# Side-chain recognition at the helical surface of a DUF2383 protein

The target is a DUF2383 domain-containing protein from Alphaproteobacteria, and its sequence here may represent a single domain.

Target sequence: MSTDSTISTLNGLIKTTLDSMKGFKDAAEDAESTQFSTMFADFARERSEVATALQAEVRRLGGNPEDDSSFLAAAHRSFMDLKAAFTGKDDKAIIQEVERGEDYIKGKFQAALNDDDLDPSSRTVVERAFQSVEAGHDRASALKHSMP

The binder is a 69-residue minibinder with three helices.

Starting sequence: SDEQKKIAMRKLNELEDMIDKNPDLDKDDLEYLYEWFEDVLEMAPDDMKEVKEKIKKIMRKLEKRIKRQ

A model of the two together, with the target as the first chain:
């Protein structure tokens, strides 16, 4: 994969990660439980750290890193409001939506790592980021399953 | 309730407007939005027929844009 292609891949992951961060911030605002609200805020901070690491790699390659969430993050806020109108606010439903979003970001990282054209040095950075994403996904899944 | 239906319709109109004002959405974005609308269509109560029809209308618009990509 060329350097420009690697930059494009990294910027896609940055955008997806920033969308996930915004989704966690929205979930933190919507959660009725203080404990869940704090957890979601912590997840948002972790996604911010992942985005920062990916942005640093884009800069190292001489690219211009994405620094804003996508249109999809804005749409996501409206979709959450729409779901709440159907079912009311429900912390279990919020957690289920969080896990769905984490499945999405995990899949995006797996696809990037399964593409053998990614530059080796950037692959190492993406692998470290994926470990953080996978850990966050596993925590969200465990939280969902611990609920009655 | 009538209040929940009003909120849903307002949010659907906002989403439609946001999509219409963003002609630069690529095929991947449009497909992701389509999947989101599929999810909310399944969640929509059966007695909110107007809401379900609005969702389907937006999905048809997305489908046309996806095919033109």
């Amino acid at each position: 994969m060329s350097t420009d292609s690697t930059i494009s891949t990294l910027n896609g992951l940055i955008k997806t990660t920033l969308d996930s961060m915004k989704g966690f911030k929205d979930a933190a605002e919507d959660a009725e439980s203080t404990q869940f609200s704090t957890m979601f805020a912590d997840f948002a901070r972790e996604r911010s750290e992942v985005a920062t690491a990916l942005q640093a790699e884009v800069r190292r390659l001489g690219g211009n890193p994405e620094d804003d969430s996508s249109f999809l993050a804005a749409a996501h806020r409206s979709f959450m409001d729409l779901k709440a109108a159907f079912t009311g606010k429900d912390d279990k439903a919020i957690i289920q939506e969080v896990e769905r979003g984490e499945d999405y970001i995990k899949g995006k990282f797996q696809a990037a790592l399964n593409d053998d054209d990614l530059d080796p040095s950037s692959r190492t950075v993406v692998e470290r980021a994926f470990q953080s994403v996978e850990a966050g996904h596993d925590r969200a899944s465990a939280l969902k399953h611990s609920m009655p | 309730s009538d209040e929940q239906k009003k909120i849903a319709m307002r949010k659907l109109n906002e989403l439609e407007d946001m999509i219409d004002k963003n002609p630069d959405l690529d095929k991947d974005d449009l497909e992701y939005l389509y999947e989101w609308f599929e999810d909310v269509l399944e969640m929509a109560p059966d007695d909110m027929k107007e809401v379900k029809e609005k969702i389907k209308k937006i999905m048809r618009k997305l489908e046309k844009r996806i095919k033109r990509q």

The site is helical. One stretch of the target presents Phe71, Leu72, Phe79, Leu82 and Phe86 among polar neighbors such as Asp81 and Lys83, while another contributes Glu97, Arg100, Tyr104 and Lys108.

Both the structures and the effects of each substitution are computed predictions, not measurements. Each design is built on the current lead, initially the starting sequence, and compared with it. All substitutions are in the binder.

## 1. A8V, F37A and I55V

Ala8 in helix 1 rests against the target's Phe86, and Phe37 in helix 2 against its Phe79. Ile55 in helix 3 makes no lasting target contact.

The design ranks about level with the starting sequence, which remains the lead. Val8 reaches the target's Leu82 as well as Phe86, Ala37 only grazes Phe79, and Val55 stays clear. The large ring at position 37 may be dispensable, although a gain at position 8 could mask its loss.

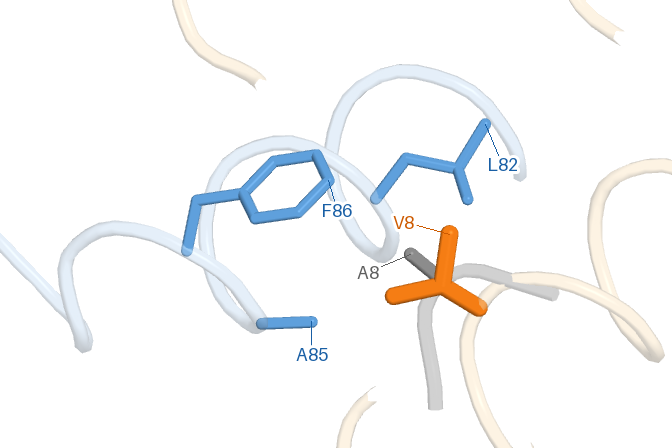
A8V beside target Leu82, Ala85 and Phe86, with the old side chain gray, the new one orange and target residues blue. Here and below, any dashes link polar atoms that lie close in one sampled model; the description keeps to bonds found in a majority of the models.

## 2. E14D and L15I

In helix 1, Glu14 brushes the target's Ser78, and Leu15 lies across its Ala75, Ser78 and Phe79.

Predicted binding is essentially unchanged, and neither substitution is kept. The shorter Asp14 loses touch with the target, while Ile15 retains Ser78 and Phe79 but gives up Ala75. Salt bridges also appear from the binder's Asp26 and Asp29 to target Lys108. Either aliphatic isomer seems able to cover Phe79.

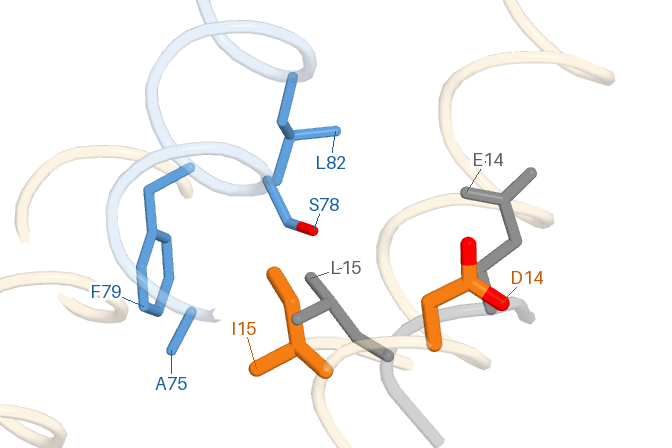
L15I and E14D with target Ala75, Ser78, Phe79 and Leu82.

## 3. Q4T and M43K

Gln4, early in helix 1, makes glancing contact with the target's Ala85. Met43, at the end of helix 2, leans on its Lys83.

The pair is predicted to boost binding, and this design becomes the lead. Thr4 settles against Ala85, Lys43 meets target Thr87, and the binder's Val40 gains contact with Phe86. A closer fit at this end of the site may be responsible, but the two contributions cannot be separated.

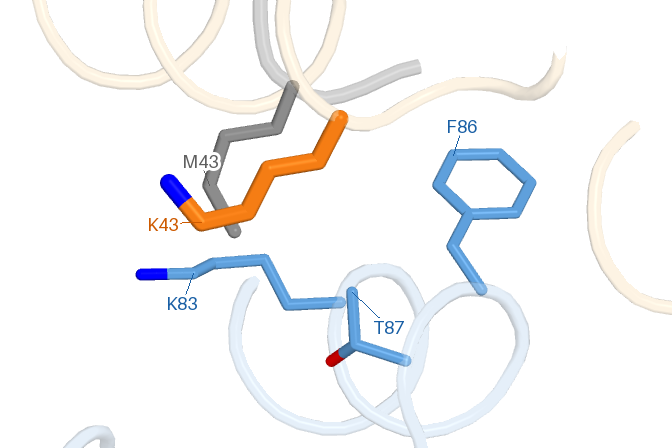
M43K with target Lys83, Phe86 and Thr87.

## 4. E53N

Glu53, in helix 3, has no persistent contact with the target.

Replacing it leaves the ranking much the same, so the lead stands. Asn53 is equally uninvolved, and a charge this far from the interface appears to matter little.

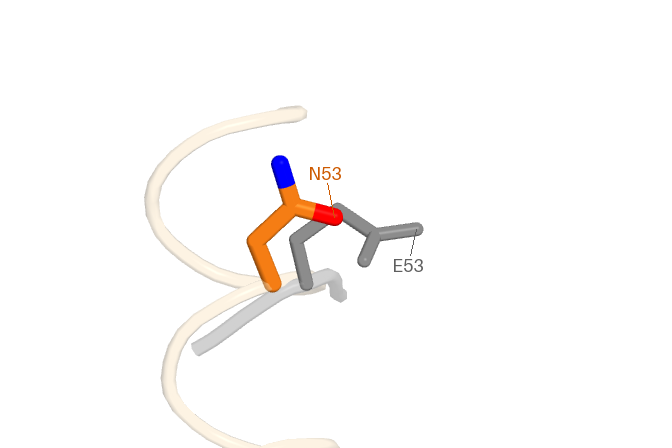
E53N, with no target residue near enough to be drawn.

## 5. Y32V

Tyr32 in helix 2 lies against the target's Tyr104.

The design ranks neither better nor worse and is set aside. Val32 touches target Leu72 instead. The binder's Asp29 loses its hydrogen bond to Tyr104 and Asp39 its salt bridge to Arg100, while Leu33 gains contact with Phe79. New nonpolar packing may offset these losses; in any case, an aromatic ring seems optional here.

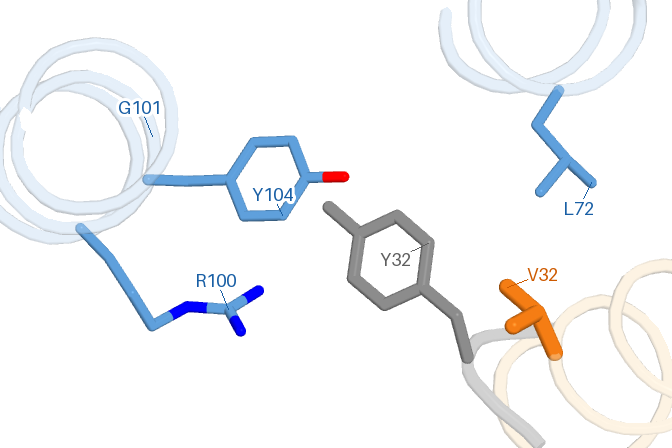
Y32V among target Leu72, Arg100, Gly101 and Tyr104.

## 6. M18L

Met18 in helix 1 covers the target's Phe71, Ala74 and Ala75.

Predicted binding holds steady, and the lead keeps methionine. Leu18, branched and shorter, only skims the same residues. Close packing at this position therefore seems to contribute little.

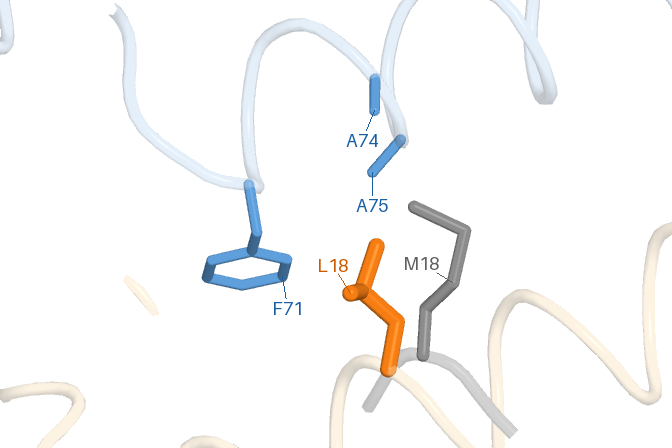
M18L facing target Phe71, Ala74 and Ala75.

## 7. E14D and L33Q

Glu14 sits at the fringe of the target's Ser78, while Leu33 in helix 2 contacts its Phe71 and Leu72.

There is no appreciable change in rank, and both substitutions are dropped. Asp14 again falls short of the target. Gln33 keeps Leu72 but not Phe71, perhaps because the methylene groups of this neutral side chain can partly stand in for leucine.

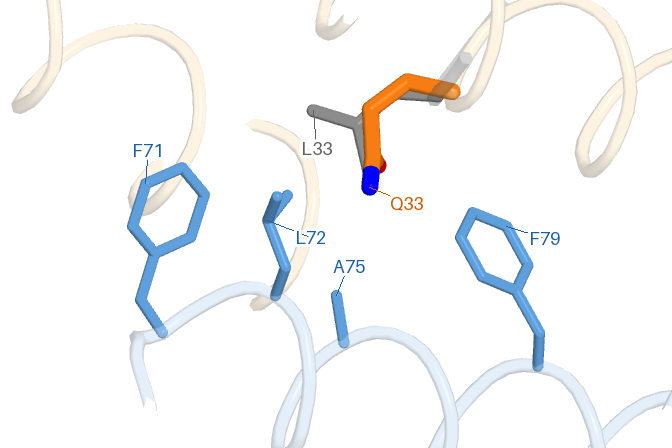
L33Q with target Phe71, Leu72, Ala75 and Phe79.

## 8. K43S

The binder's Lys43 rests on the target's Thr87.

Serine ranks about as well, and lysine stays in the lead. Ser43 contacts target Phe86 instead. This suggests that the gain in design 3 does not depend on a positive charge or a long side chain at position 43.

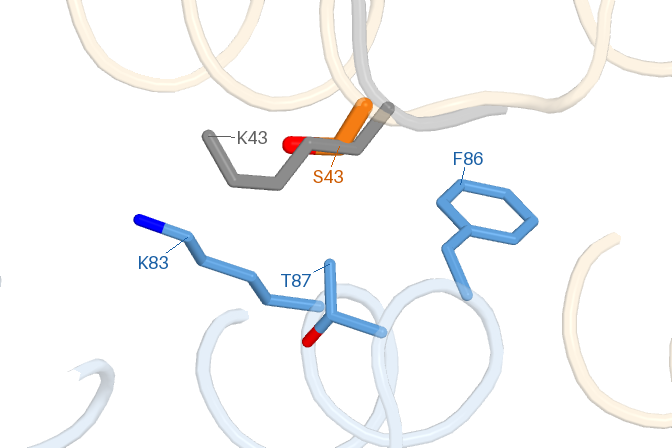
K43S near target Lys83, Phe86 and Thr87.

## 9. K11L, D26E and D29E

Lys11 in helix 1 lies against the target's Asp81 and forms a salt bridge with it. Asp26, in a loop, grazes target Lys108. Asp29 in helix 2 touches target Leu72 and hydrogen-bonds to Tyr104.

Predicted binding is stronger, and all three substitutions pass into the new lead. Leu11 contacts both Asp81 and Leu82, Glu26 has no steady partner, and Glu29 keeps Leu72 without the hydrogen bond. Exposed polar pairs compete with water and often add little, so nonpolar cover for Leu82 may be worth more. That remains an inference, since none of the three is tested alone.

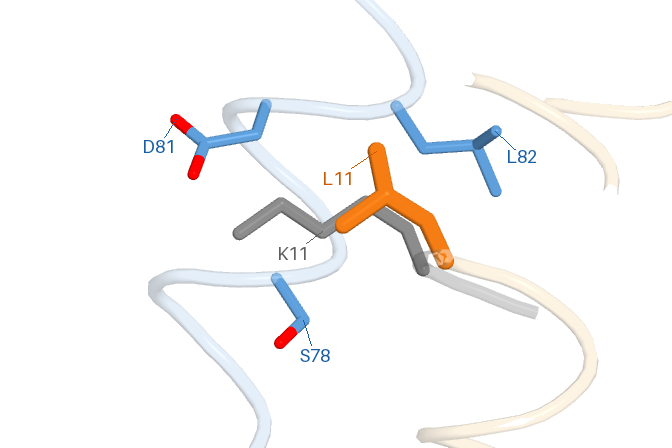
K11L with target Ser78, Asp81 and Leu82.

## 10. I7V and E35V

Ile7 in helix 1 lightly touches the target's Ala85, as Glu35 in helix 2 does its Arg100.

The design ranks on a par with the current lead and is not adopted. Neither valine makes lasting contact with the target, so the original marginal contacts probably count for little.

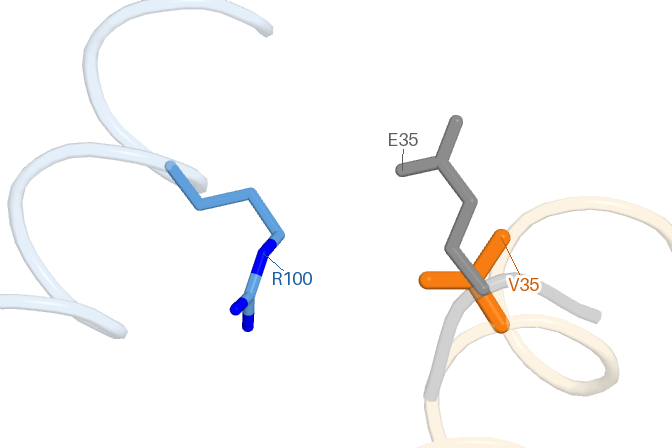
E35V near target Arg100.

## 11. L25M

Leu25, in the loop between the first two helices, sits against the target's Phe71.

The substitution makes no real difference to predicted binding, and leucine is retained. Met25 meets the same ring, as expected of a similarly sized nonpolar side chain.

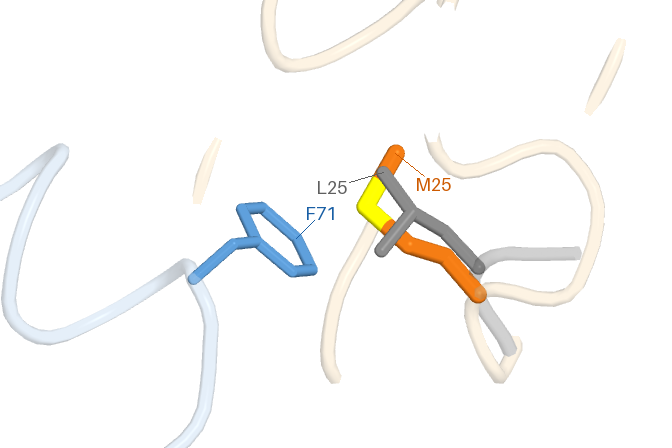
L25M beside target Phe71.

## 12. I19V, W36F and F37V

Ile19 in helix 1 contacts the target's Phe71. In helix 2, Trp36 spans target Leu72, Ala75, His76 and Phe79, and Phe37 also touches Phe79.

Together these substitutions are predicted to diminish binding, and they are discarded. Val19 no longer reaches the target, though Val37 still meets Phe79. Phe36 keeps His76 and Phe79 but exchanges Leu72 and Ala75 for the charged Glu97 and Arg100. Because design 1 tolerates alanine at position 37, loss of the broad indole is a plausible cause. All three side chains shrink, however, and the effect may be cumulative.

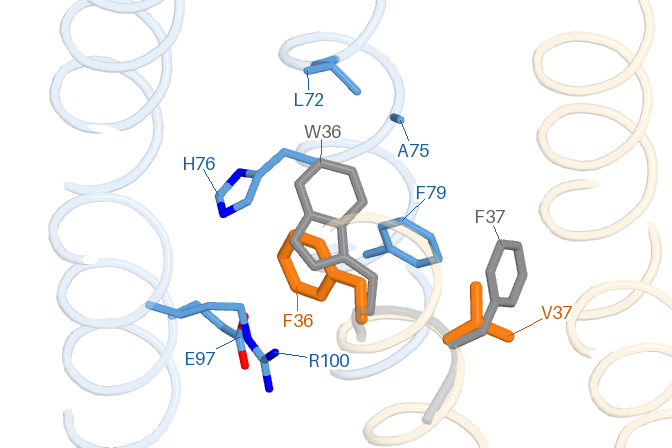
W36F and F37V with target Leu72, Ala75, His76, Phe79, Glu97 and Arg100.

## 13. E35S

The binder's Glu35 lies at the edge of the interface, just reaching the target's Arg100.

This design ranks better and takes over as the lead. Ser35 itself still only brushes Arg100. Elsewhere, the binder's Thr4 gains target Phe86 and Tyr32 gains Gly101, while Met18 and Ile19 part from Phe71. The local contacts do not explain the gain. Removing the charge seems insufficient, since valine, paired with I7V, brings no benefit; a small polar residue may let the binder seat differently.

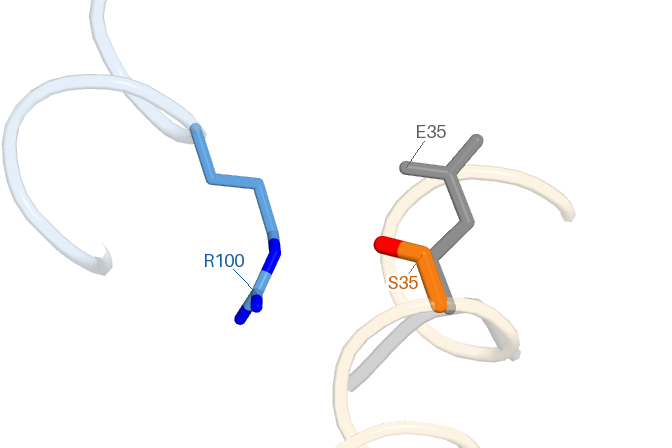
E35S near target Arg100.

## 14. L25M

In the serine-containing lead, the loop residue Leu25 still contacts the target's Phe71.

Predicted binding again stays level, and the lead is unchanged. Met25 preserves the contact, so the two side chains appear interchangeable in both backgrounds.

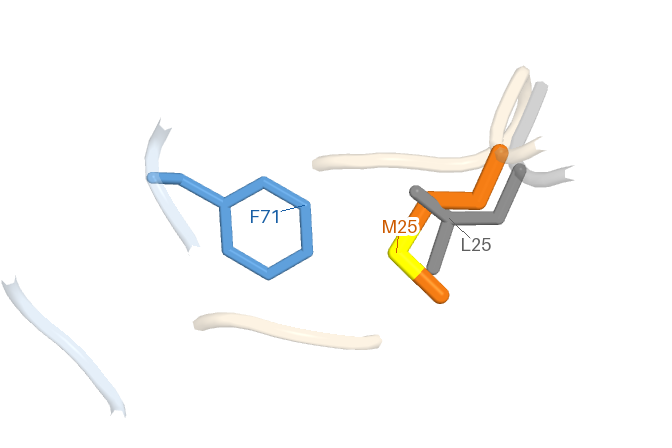
L25M against target Phe71.

## 15. Y32W, K43F and A44S

Tyr32 now lies across the target's Arg100, Gly101 and Tyr104. Lys43 touches target Thr87 and Lys83, despite the latter's like charge, and Ala44 in the following loop contacts Phe86.

Predicted binding is far weaker, and none of the substitutions is kept. Trp32 moves onto target Leu72, His76 and Phe79, while the binder's Trp36 loses Leu72 and Ala75. Phe43 contacts Lys83, Phe86 and Thr87, and Ser44 stays on Phe86. The new indole may crowd Trp36 out of place, which would fit the tolerance of a small valine at position 32. The bulk of Phe43 or the hydroxyl of Ser44 could also contribute.

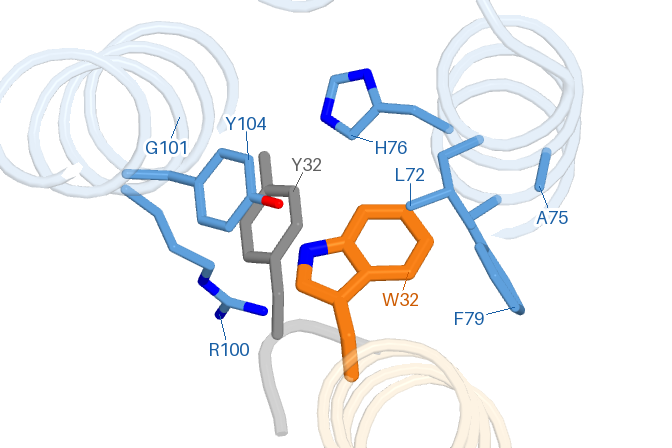
Y32W with target Leu72, Ala75, His76, Phe79, Arg100, Gly101 and Tyr104.

## 16. L33K

The binder's Leu33 rests against the target's Leu72.

With lysine here the design ranks worse, and the lead is retained. Lys33 hardly reaches Leu72, the binder's Trp36 loses that residue too, and Leu25 leaves Phe71. New contacts from Glu14 and Met18 apparently do not compensate. Since glutamine is tolerated in design 7, the likely difficulty is a full charge beside a nonpolar patch rather than polarity alone.

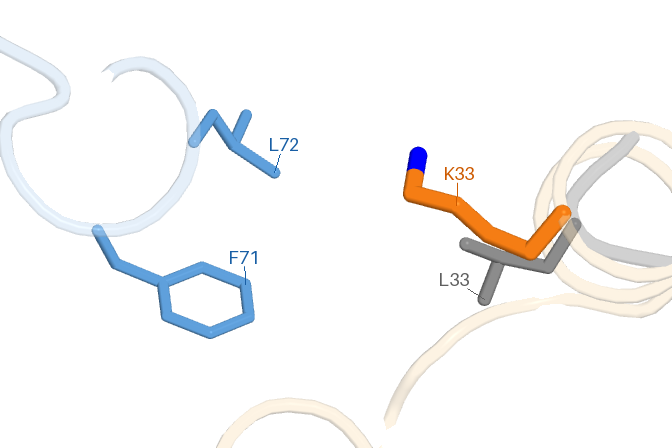
L33K with target Phe71 and Leu72.

## The final design

Design 13 is the best overall. It carries Q4T, K11L, D26E, D29E, E35S and M43K, ranks far better than the starting sequence, and has a confidently predicted interface.

Final sequence: SDETKKIAMRLLNELEDMIDKNPDLEKDELEYLYSWFEDVLEKAPDDMKEVKEKIKKIMRKLEKRIKRQ

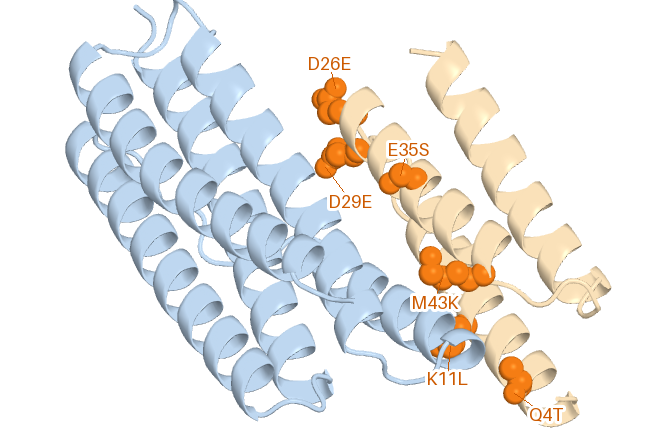
The final complex, with the target pale blue, the binder pale orange and side chains that differ from the start as orange spheres.

## What the predictions favor

The modelled interface rests on nonpolar cover for one target helix. The binder's Leu11, Leu12, Leu15 and Val40 lie over target Phe79 and Leu82, while Thr4, Ala8, Ala44, Pro45 and Val51 gather around Phe86. Leucine or methionine at binder position 25 serves Phe71. Trp36 spans target Leu72, Ala75, His76 and Phe79, and every design with weaker predicted binding loses its contact with Leu72.

The predictions favor keeping that tryptophan, with an uncharged side chain at position 33, tyrosine or valine at 32 and serine at 35. Threonine at 4 and leucine at 11 are favored as parts of combined changes. At the polar rim, the binder's Asp28 pairs with target Lys108 and Asp39 with Lys83 and Arg100, though neither is tested by substitution. Binder positions 14, 18 and 53 tolerate the changes tried, and 43 accepts lysine or serine.

The changes to avoid are lysine at position 33, shrinking positions 19, 36 and 37 together, and combining bulky aromatics at 32 and 43 with serine at 44.